# Minibinder design against an isomerase from Streptomyces termitum

The target was an isomerase from Streptomyces termitum.

Target sequence: MPQIAVDHSAPLDRRGFALALHALLAEATGVPAAACTTRFRRVEEAFTGTGTAERAVAHVDIVLRYGRHDDAKRRISKAVLALLRGHLAPPGDARLSVEIRDFENSYVEG

Starting binder sequence: GDDEEEEEEEEIRAFERKQEERRRRARRFARRLLRKARRVLRRGGGSSEARARAARLREAANAVLALARGLARDKRREFLARLRRRRRQ

Modelled complex:
Amino acid sequence: MPQIAVDHSAPLDRRGFALALHALLAEATGVPAAACTTRFRRVEEAFTGTGTAERAVAHVDIVLRYGRHDDAKRRISKAVLALLRGHLAPPGDARLSVEIRDFENSYVEG
Amino acid sequence: GDDEEEEEEEEIRAFERKQEERRRRARRFARRLLRKARRVLRRGGGSSEARARAARLREAANAVLALARGLARDKRREFLARLRRRRRQ
């Protein structure tokens, strides 16, 4: 039931990243890899900071069931960031980020 | 009693088996990433781009192992704390 969204403009080995990510989350959380869902969304255009030039980005948003301490989530996020870097095409100055959030109580799936 | 001690010893052995299984899985995962890094190098013909990507995959393998070690330490701490609470009774 982990839900992952990846927003990116940088070229990415999508399948390779998703499979590795699901294995990482299964190891870190105990939830089966088969329960993970990753959606990829292409970012058409991104600007960062005060720059006038378009800049490559990739952001991974991970939603898990609640109950983990923040430092445990931070350790997982750091590993996911490293995994993301390993699955990007050779980037120049791409800006990368990862966040883990908890599901709200309203979450259901069908 | 003797039954309680036997159950605790079995619980400890089961915990250690789970820890060893976790270590094995993490090592297998890291090896898959390292194999991918080698494939990237072969396909890239020694280019600086291929070398950089392979280095990042090696970093990812190290991050997986570090994560696994941290999780194992947390689980051992929790397990030992549980045993301590039970023994105080």
């Amino acid at each position: 039931m982990p839900q992952i969204a990846v927003d990116h403009s940088a070229p990415l080995d999508r399948r390779g990243f998703a499979l590795a990510l699901h294995a990482l989350l299964a190891e870190a959380t105990g939830v089966p890899a088969a329960a993970c869902t990753t959606r990829f969304r292409r970012v058409e255009e991104a600007f960062t900071g005060t720059g006038t030039a378009e800049r490559a980005v990739a952001h991974v948003d991970i939603v898990l069931r609640y109950g983990r301490h923040d430092d445990a989530k931070r350790r997982i996020s750091k590993a996911v960031l490293a995994l993301l870097r390993g699955h990007l095409a050779p980037p120049g100055d791409a800006r990368l980020s990862v966040e883990i959030r908890d599901f709200e109580n309203s979450y259901v799936e069908g | 009693g003797d039954d309680e001690e036997e159950e605790e010893e079995e619980e400890i052995r089961a915990f250690e088996r789970k820890q060893e299984e976790r270590r094995r899985r993490a090592r297998r995962f890291a090896r898959r990433l390292l194999r991918k890094a080698r494939r990237v190098l072969r396909r890239g013909g020694g280019s600086s781009e291929a070398r950089a990507r392979a280095a990042r995959l090696r970093e990812a393998a190290n991050a997986v192992l570090a994560l696994a070690r941290g999780l194992a330490r947390d689980k051992r701490r929790e397990f030992l704390a549980r045993l301590r609470r039970r023994r105080r009774q």

All structures, and every judgment of whether a substitution strengthened, weakened or preserved binding, were computed rather than measured.

## The two contact helices and the amino terminus

The pair L33M and D74Y was predicted to be strongly unfavorable for binding relative to the starting design, the initial incumbent. Leu33, on binder helix 1, had rested against target Leu83, whereas methionine only grazed that residue and nearby Ala20 and His87. On helix 2, tyrosine traded the salt bridge between binder Asp74 and target Arg75 for packing against target His69. Either loss could have been responsible.

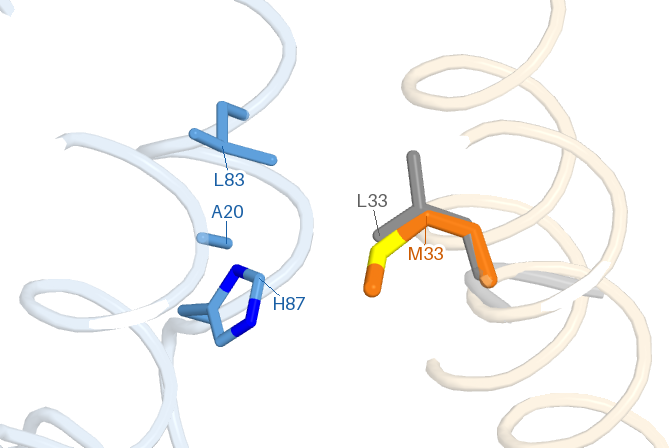
L33M beside target Ala20, Leu83 and His87, with the old side chain in gray, the new one in orange and target residues in blue. Dashes in these pictures mark polar contacts in a single prediction; some don't hold up in repeat predictions, and the text doesn't count them.

The D2L variant kept about the same predicted affinity. Neither aspartate nor leucine at this amino-terminal position made a lasting contact with the target, which probably explained why removing the charge mattered little. The starting design remained the incumbent.

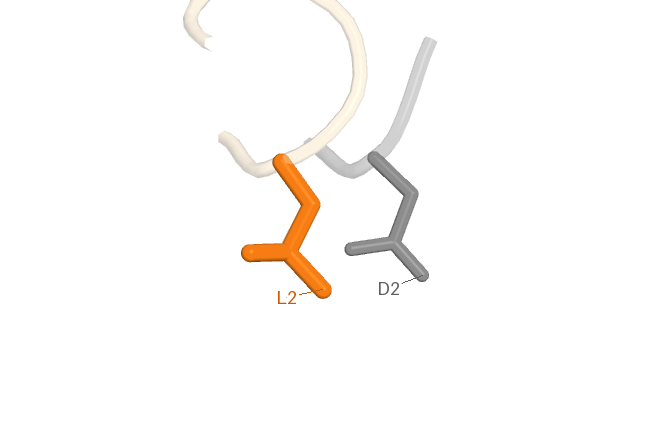
D2L, with no target residue near enough to be drawn.

With A60D and L67Q, the binder was predicted to bind far less readily. On helix 2, Ala60 had fitted against target Ala82 and Leu83, and Leu67 had covered target Leu24, Arg75, Ile76 and Ala79. The variant could not be placed reliably on the target, so its contacts were unknown. Burying a carboxylate and an amide against this largely nonpolar surface was probably costly, although their effects could not be separated.

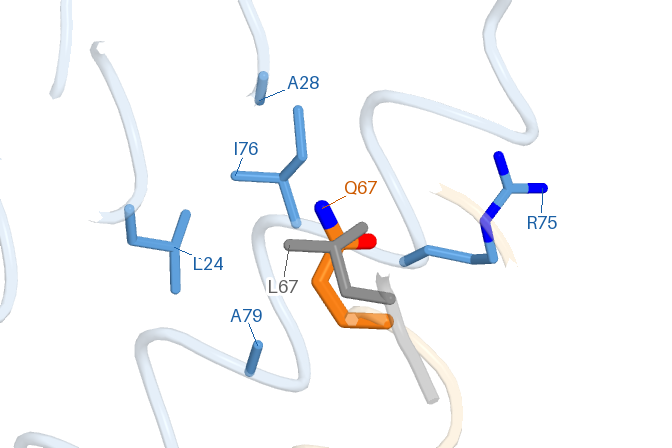
L67Q with target Leu24, Ala28, Arg75, Ile76 and Ala79.

Together, K36H and E49M were computed to be neutral for binding and were not retained. Lys36 on helix 1 had formed a salt bridge with target Asp13 and a hydrogen bond with target His87; histidine only brushed both. On helix 2, Met49 packed against target Pro91 as well as Pro90, and binder Arg56 gained a hydrogen bond to the backbone of target Gly92. These gains along the target loop may have offset the loss of the lysine.

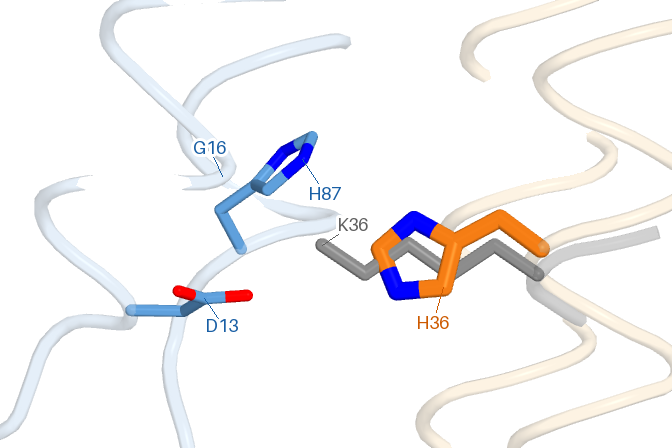
K36H with target Asp13, Gly16 and His87.

The V64A variant gained predicted affinity and became the incumbent. Both valine and alanine at this helix 2 position made only marginal contact with target Leu24, so the differences lay elsewhere. Binder Glu49 and Ala52 now met target Pro91, and binder Arg56 hydrogen-bonded to the backbone of target Gly92, while binder Ala63 lost its packing against target Ala79. Alanine is smaller than valine and suits a helix better, so it may have let helix 2 settle more comfortably along the target.

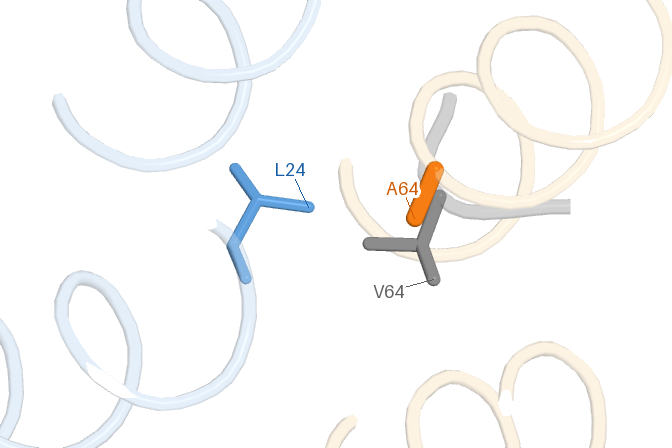
V64A next to target Leu24.

## Around target Asp13, Gly86 and His87

Carrying K36H and R53M, the binder was expected to bind much less readily than the new incumbent. His36 lost the lysine's bonds to target Asp13 and His87. Met53 on helix 2 preserved the arginine's packing against target Pro91, but binder Arg56 let go of target Pro91 and Gly92, and binder Glu59 lost a salt bridge to target Arg85. Since K36H had been tolerated alongside E49M in the starting design, it could not be given the whole blame here.

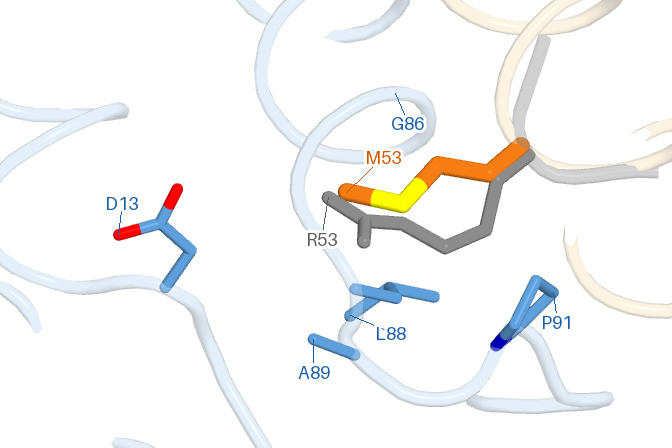
R53M with target Asp13, Gly86, Leu88, Ala89 and Pro91.

Combining L33Y with D74F was strongly unfavorable for modelled binding. Binder Tyr33 lay against target Ala20, Leu83 and His87 and hydrogen-bonded to the histidine, while binder Lys36 lost its own bond to it. Binder Phe74 touched target Asp71 and Arg75 but could not replace the salt bridge, and contacts with target Pro90 and Gly92 also lapsed. The added aromatic packing apparently did not repay the interactions it displaced.

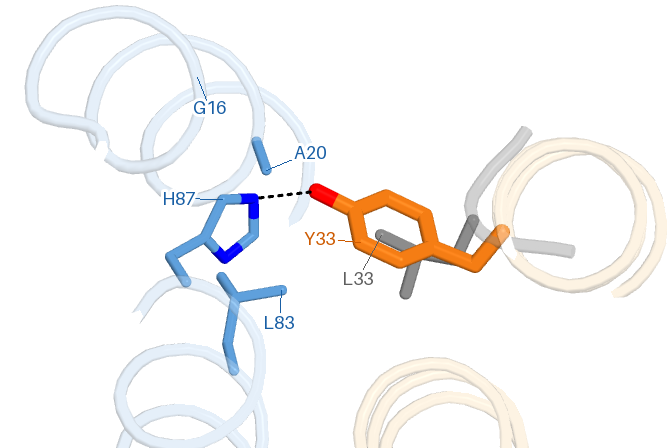
L33Y with target Gly16, Ala20, Leu83 and His87.

The variant with R32F and L57S lost a great deal of predicted affinity. Arg32 on helix 1 had only skimmed target Ala23, while Leu57 on helix 2 had lain over target Gly86. No dependable bound arrangement emerged for the variant. Glycine leaves backbone exposed for a larger side chain to cover, and serine was plausibly too small and polar for that job, though Phe32 may also have contributed.

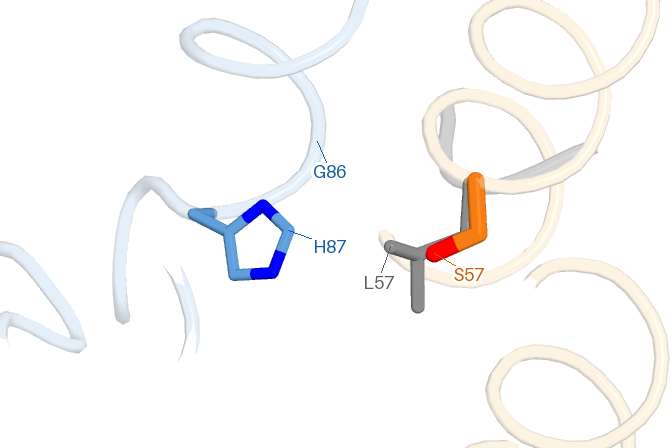
L57S with target Gly86 and His87.

With L57R alone, the binder was again predicted to bind far less readily. Arginine still covered target Gly86, and it added a hydrogen bond to that residue's backbone, packing against target His87 and a salt bridge to target Asp13. However, binder Lys36 lost its bonds to Asp13 and His87, and binder Arg56 lost its bond to target Gly92. The arginine appeared to compete with the lysine for the same partners, so its new contacts came at a price.

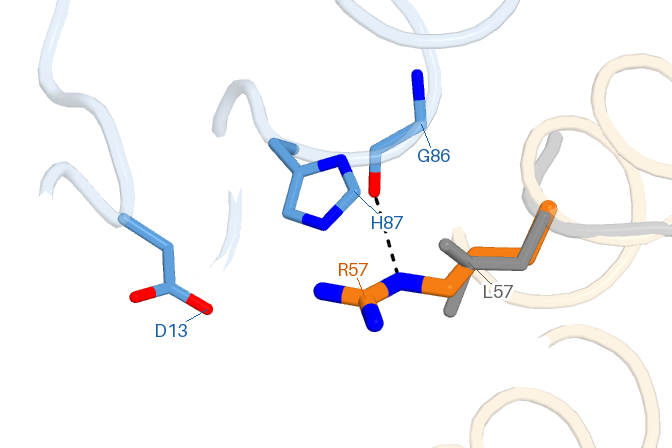
L57R with target Asp13, Gly86 and His87.

## Helix 1 and the flanks of helix 2

R25Y was predicted to be neutral for binding and was not carried forward. Arg25 on helix 1 had formed a salt bridge with target Glu27. Tyrosine instead leaned against that glutamate and hydrogen-bonded to the backbone of target Ala23, apparently an even exchange.

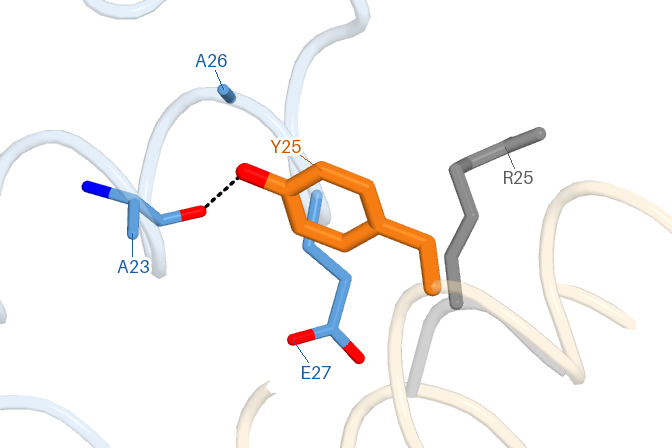
R25Y with target Ala23, Ala26 and Glu27.

The variant with K36G and E59P suffered a large loss of computed affinity. Binder Gly36 retained none of the lysine's bonds to target Asp13 and His87. Pro59 on helix 2 gave up the salt bridge to target Arg85 and only grazed target Ala82, and contacts with target Pro91 and Gly92 were lost elsewhere. Glycine and proline both tend to destabilize helices, so the damage may have extended to the binder's fold.

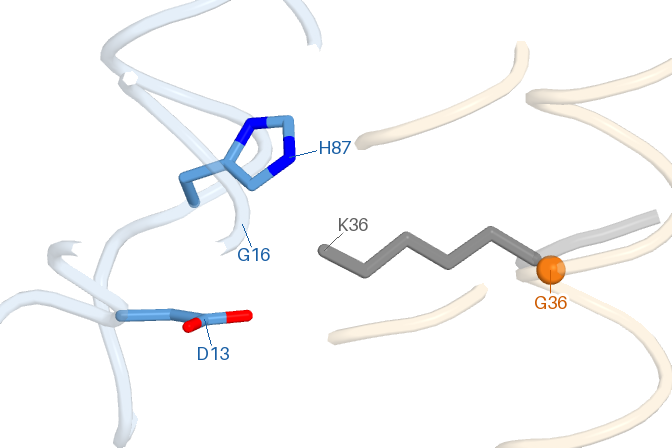
K36G with target Asp13, Gly16 and His87.

Given R22Q and L33V, the binder was expected to bind less readily. Position 22 on helix 1 made only glancing contact with target Glu27 before and after. Binder Val33 no longer reached target Leu83, and several helix 2 contacts with target Pro91 and Gly92 disappeared. The shorter side chain at position 33 was the likelier cause, although it was not tested alone.

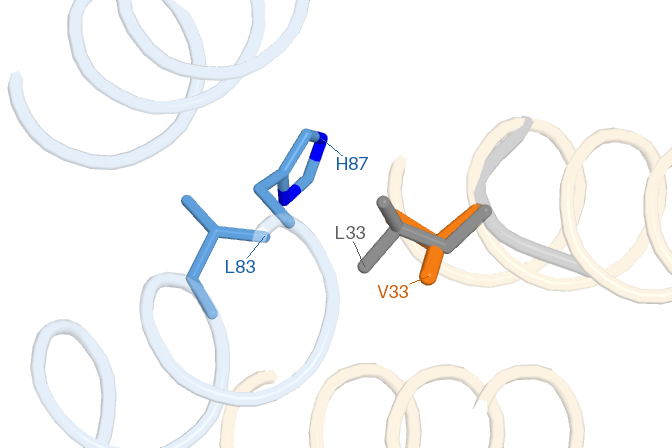
L33V with target Leu83 and His87.

The helix 2 substitutions E49D and E59N were neutral for predicted binding and left the incumbent in place. The shorter Asp49 kept contact with target Pro91 but not Pro90. Asn59 lost the salt bridge to target Arg85 and merely brushed target Ala82. That bridge thus seemed dispensable, perhaps because a close approach between the positive charges of binder Arg56 and target Arg85 vanished with it.

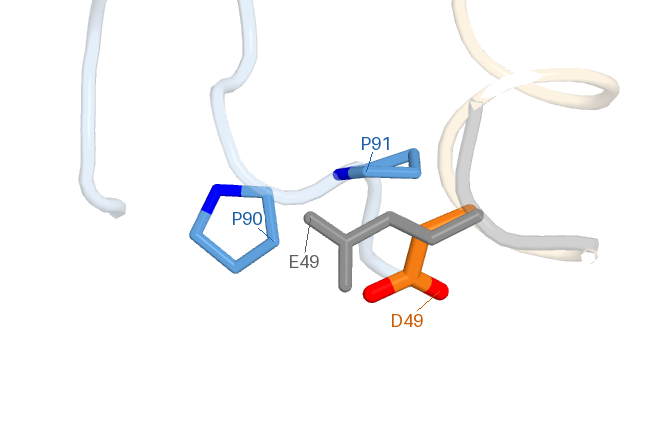
E49D with target Pro90 and Pro91.

The variant with R22D and F29H lost predicted affinity. On helix 1, Asp22 dropped the faint contact with target Glu27, while His29 met the same target residues as phenylalanine had: Ala20, Ala23 and Leu24. The contacts alone did not explain the decline. Histidine may have been too polar for that patch, or the new negative charge may have been repelled by target Glu27.

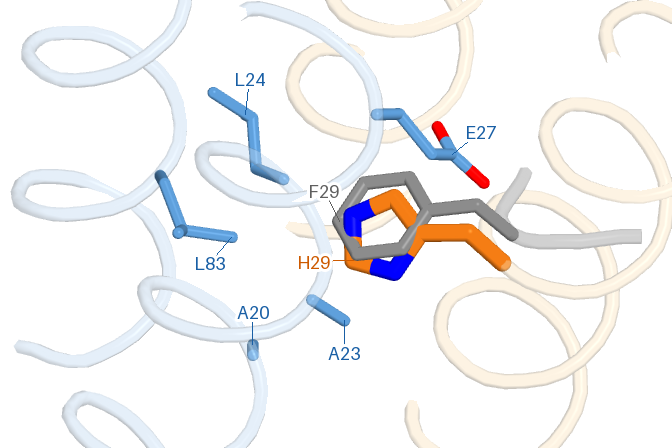
F29H with target Ala20, Ala23, Leu24, Glu27 and Leu83.

## From the target's proline loop to its helical face

Once L57F and L71P were introduced, the binder was computed to bind much less readily. These helix 2 leucines had contacted target Gly86 and Ala28, respectively, and the variant's position on the target was too uncertain to reveal new contacts. Proline could have distorted the helix, and the rigid phenylalanine ring may have fitted poorly over the glycine.

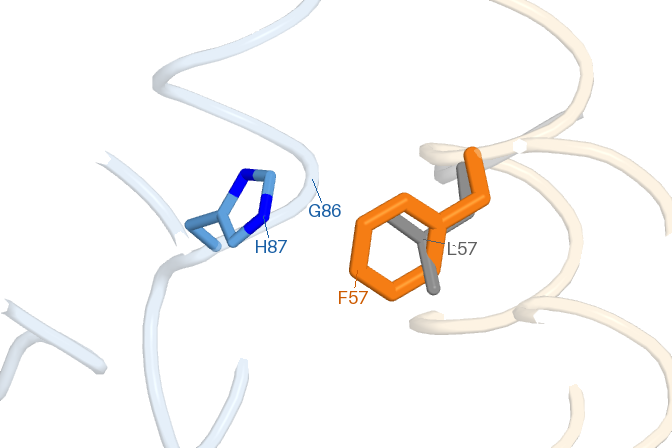
L57F with target Gly86 and His87.

A52E was neutral for modelled binding and was not kept. Glutamate at this helix 2 position rested against target Pro91 as alanine had, suggesting room for a longer, charged side chain but no reward for it.

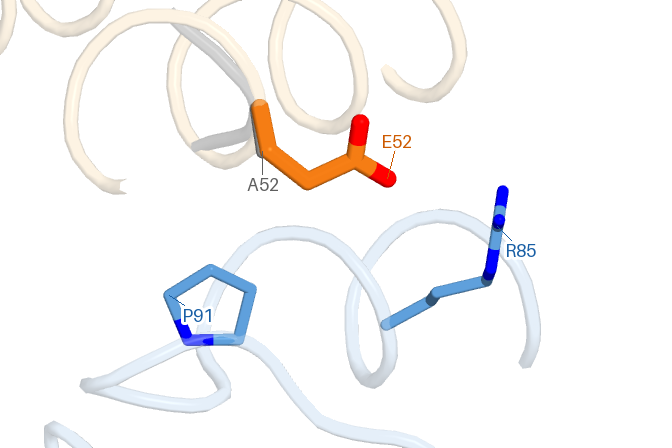
A52E with target Arg85 and Pro91.

The variant with R53H and R56N gained predicted affinity and became the incumbent, retaining V64A. Binder His53 kept the packing against target Pro91 and added a hydrogen bond to the backbone of target Gly86. Binder Asn56 still lay against target Arg85, without placing a positive charge beside it. The former arginine's contacts with target Pro91 and Gly92 were lost, as was binder Glu59's salt bridge to target Arg85. The new backbone bond, reduced repulsion or both may have outweighed those losses.

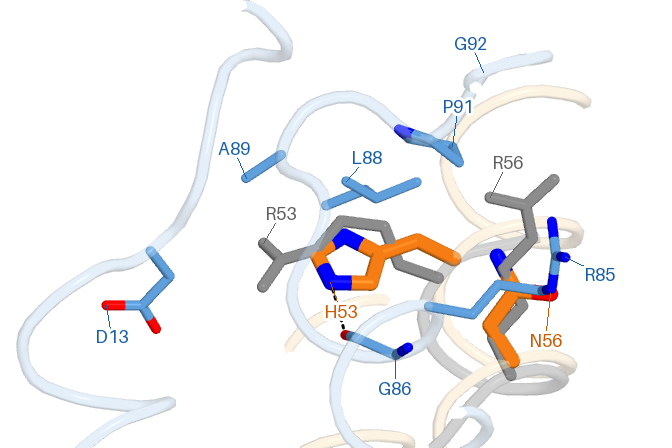
R53H and R56N with target Asp13, Arg85, Gly86, Leu88, Ala89, Pro91 and Gly92.

With E21R, the binder was predicted to bind about as before, and the incumbent stood. Neither side chain at this helix 1 position engaged the target consistently, which fitted the lack of response to reversing its charge.

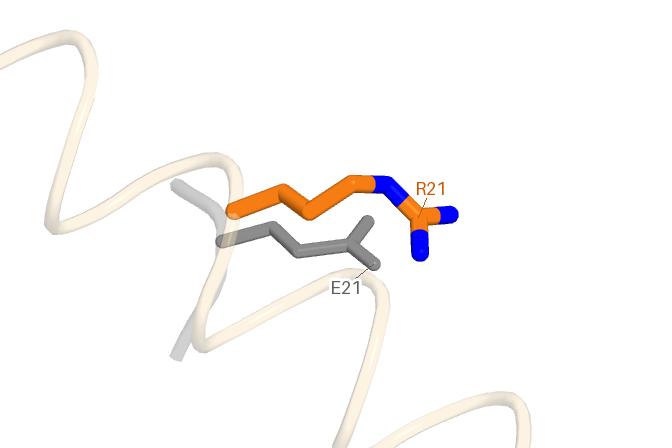
E21R, with no target residue within drawing distance.

The pair R35A and L67M was predicted to be favorable for binding, and both substitutions were kept. Position 35 on helix 1 had no lasting target contact in either form. Binder Met67 retained the leucine's packing against target Leu24, Arg75, Ile76 and Ala79 and also reached Ala28, while binder Leu71 gained contact with target Ala72 and Arg75. Flexible, unbranched methionine may have followed this surface more closely, although a contribution from helix-favoring Ala35 could not be excluded.

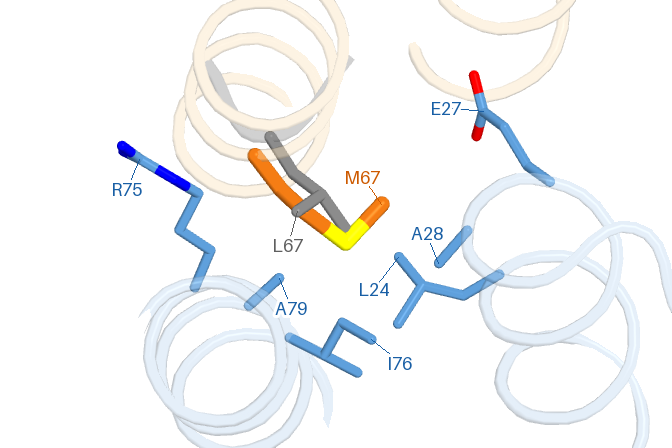
L67M with target Leu24, Glu27, Ala28, Arg75, Ile76 and Ala79.

## The interface as a whole

The best design carried R35A, R53H, R56N, V64A and L67M. It was predicted to bind far better than the starting design, and its interface was modelled with confidence.

Final binder sequence: GDDEEEEEEEEIRAFERKQEERRRRARRFARRLLAKARRVLRRGGGSSEARAHAANLREAANAALAMARGLARDKRREFLARLRRRRRQ

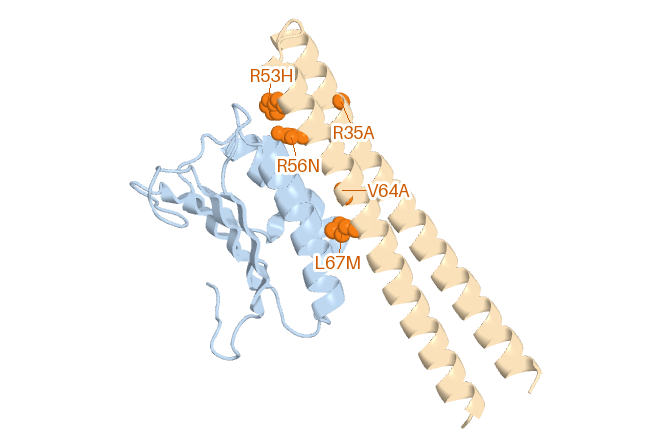
The final complex, with the target in pale blue, the binder in pale orange and side chains that differ from the start as orange spheres.

The predictions favored a nonpolar binder face against the target's helices. On helix 1, Phe29 covered target Ala20, Ala23 and Leu24, and Leu33 reached target Leu83. On helix 2, Leu57 covered target Gly86, small Ala60 fitted against target Ala82 and Leu83, and Met67 and Leu71 spread over the surface around target Ala28 and Arg75. Alanine was preferred to valine at binder position 64, the only gain traced to a single substitution.

Around that face, the predictions favored matched polar groups on the binder: Lys36 for target Asp13 and His87, Asp74 for target Arg75, and the combination of His53 bonded to the target Gly86 backbone with uncharged Asn56 beside target Arg85. Binder positions 2, 21, 25, 49 and 52 tolerated the replacements tried.

They disfavored variants that put polar residues into the nonpolar face, glycine or proline within the contact helices, or an arginine at binder position 57 within reach of Lys36's partners. Every variant that replaced binder Leu33 or Asp74 also fell behind, even when it added contacts. Most of these cautions came from paired substitutions, so the share of each residue remained uncertain.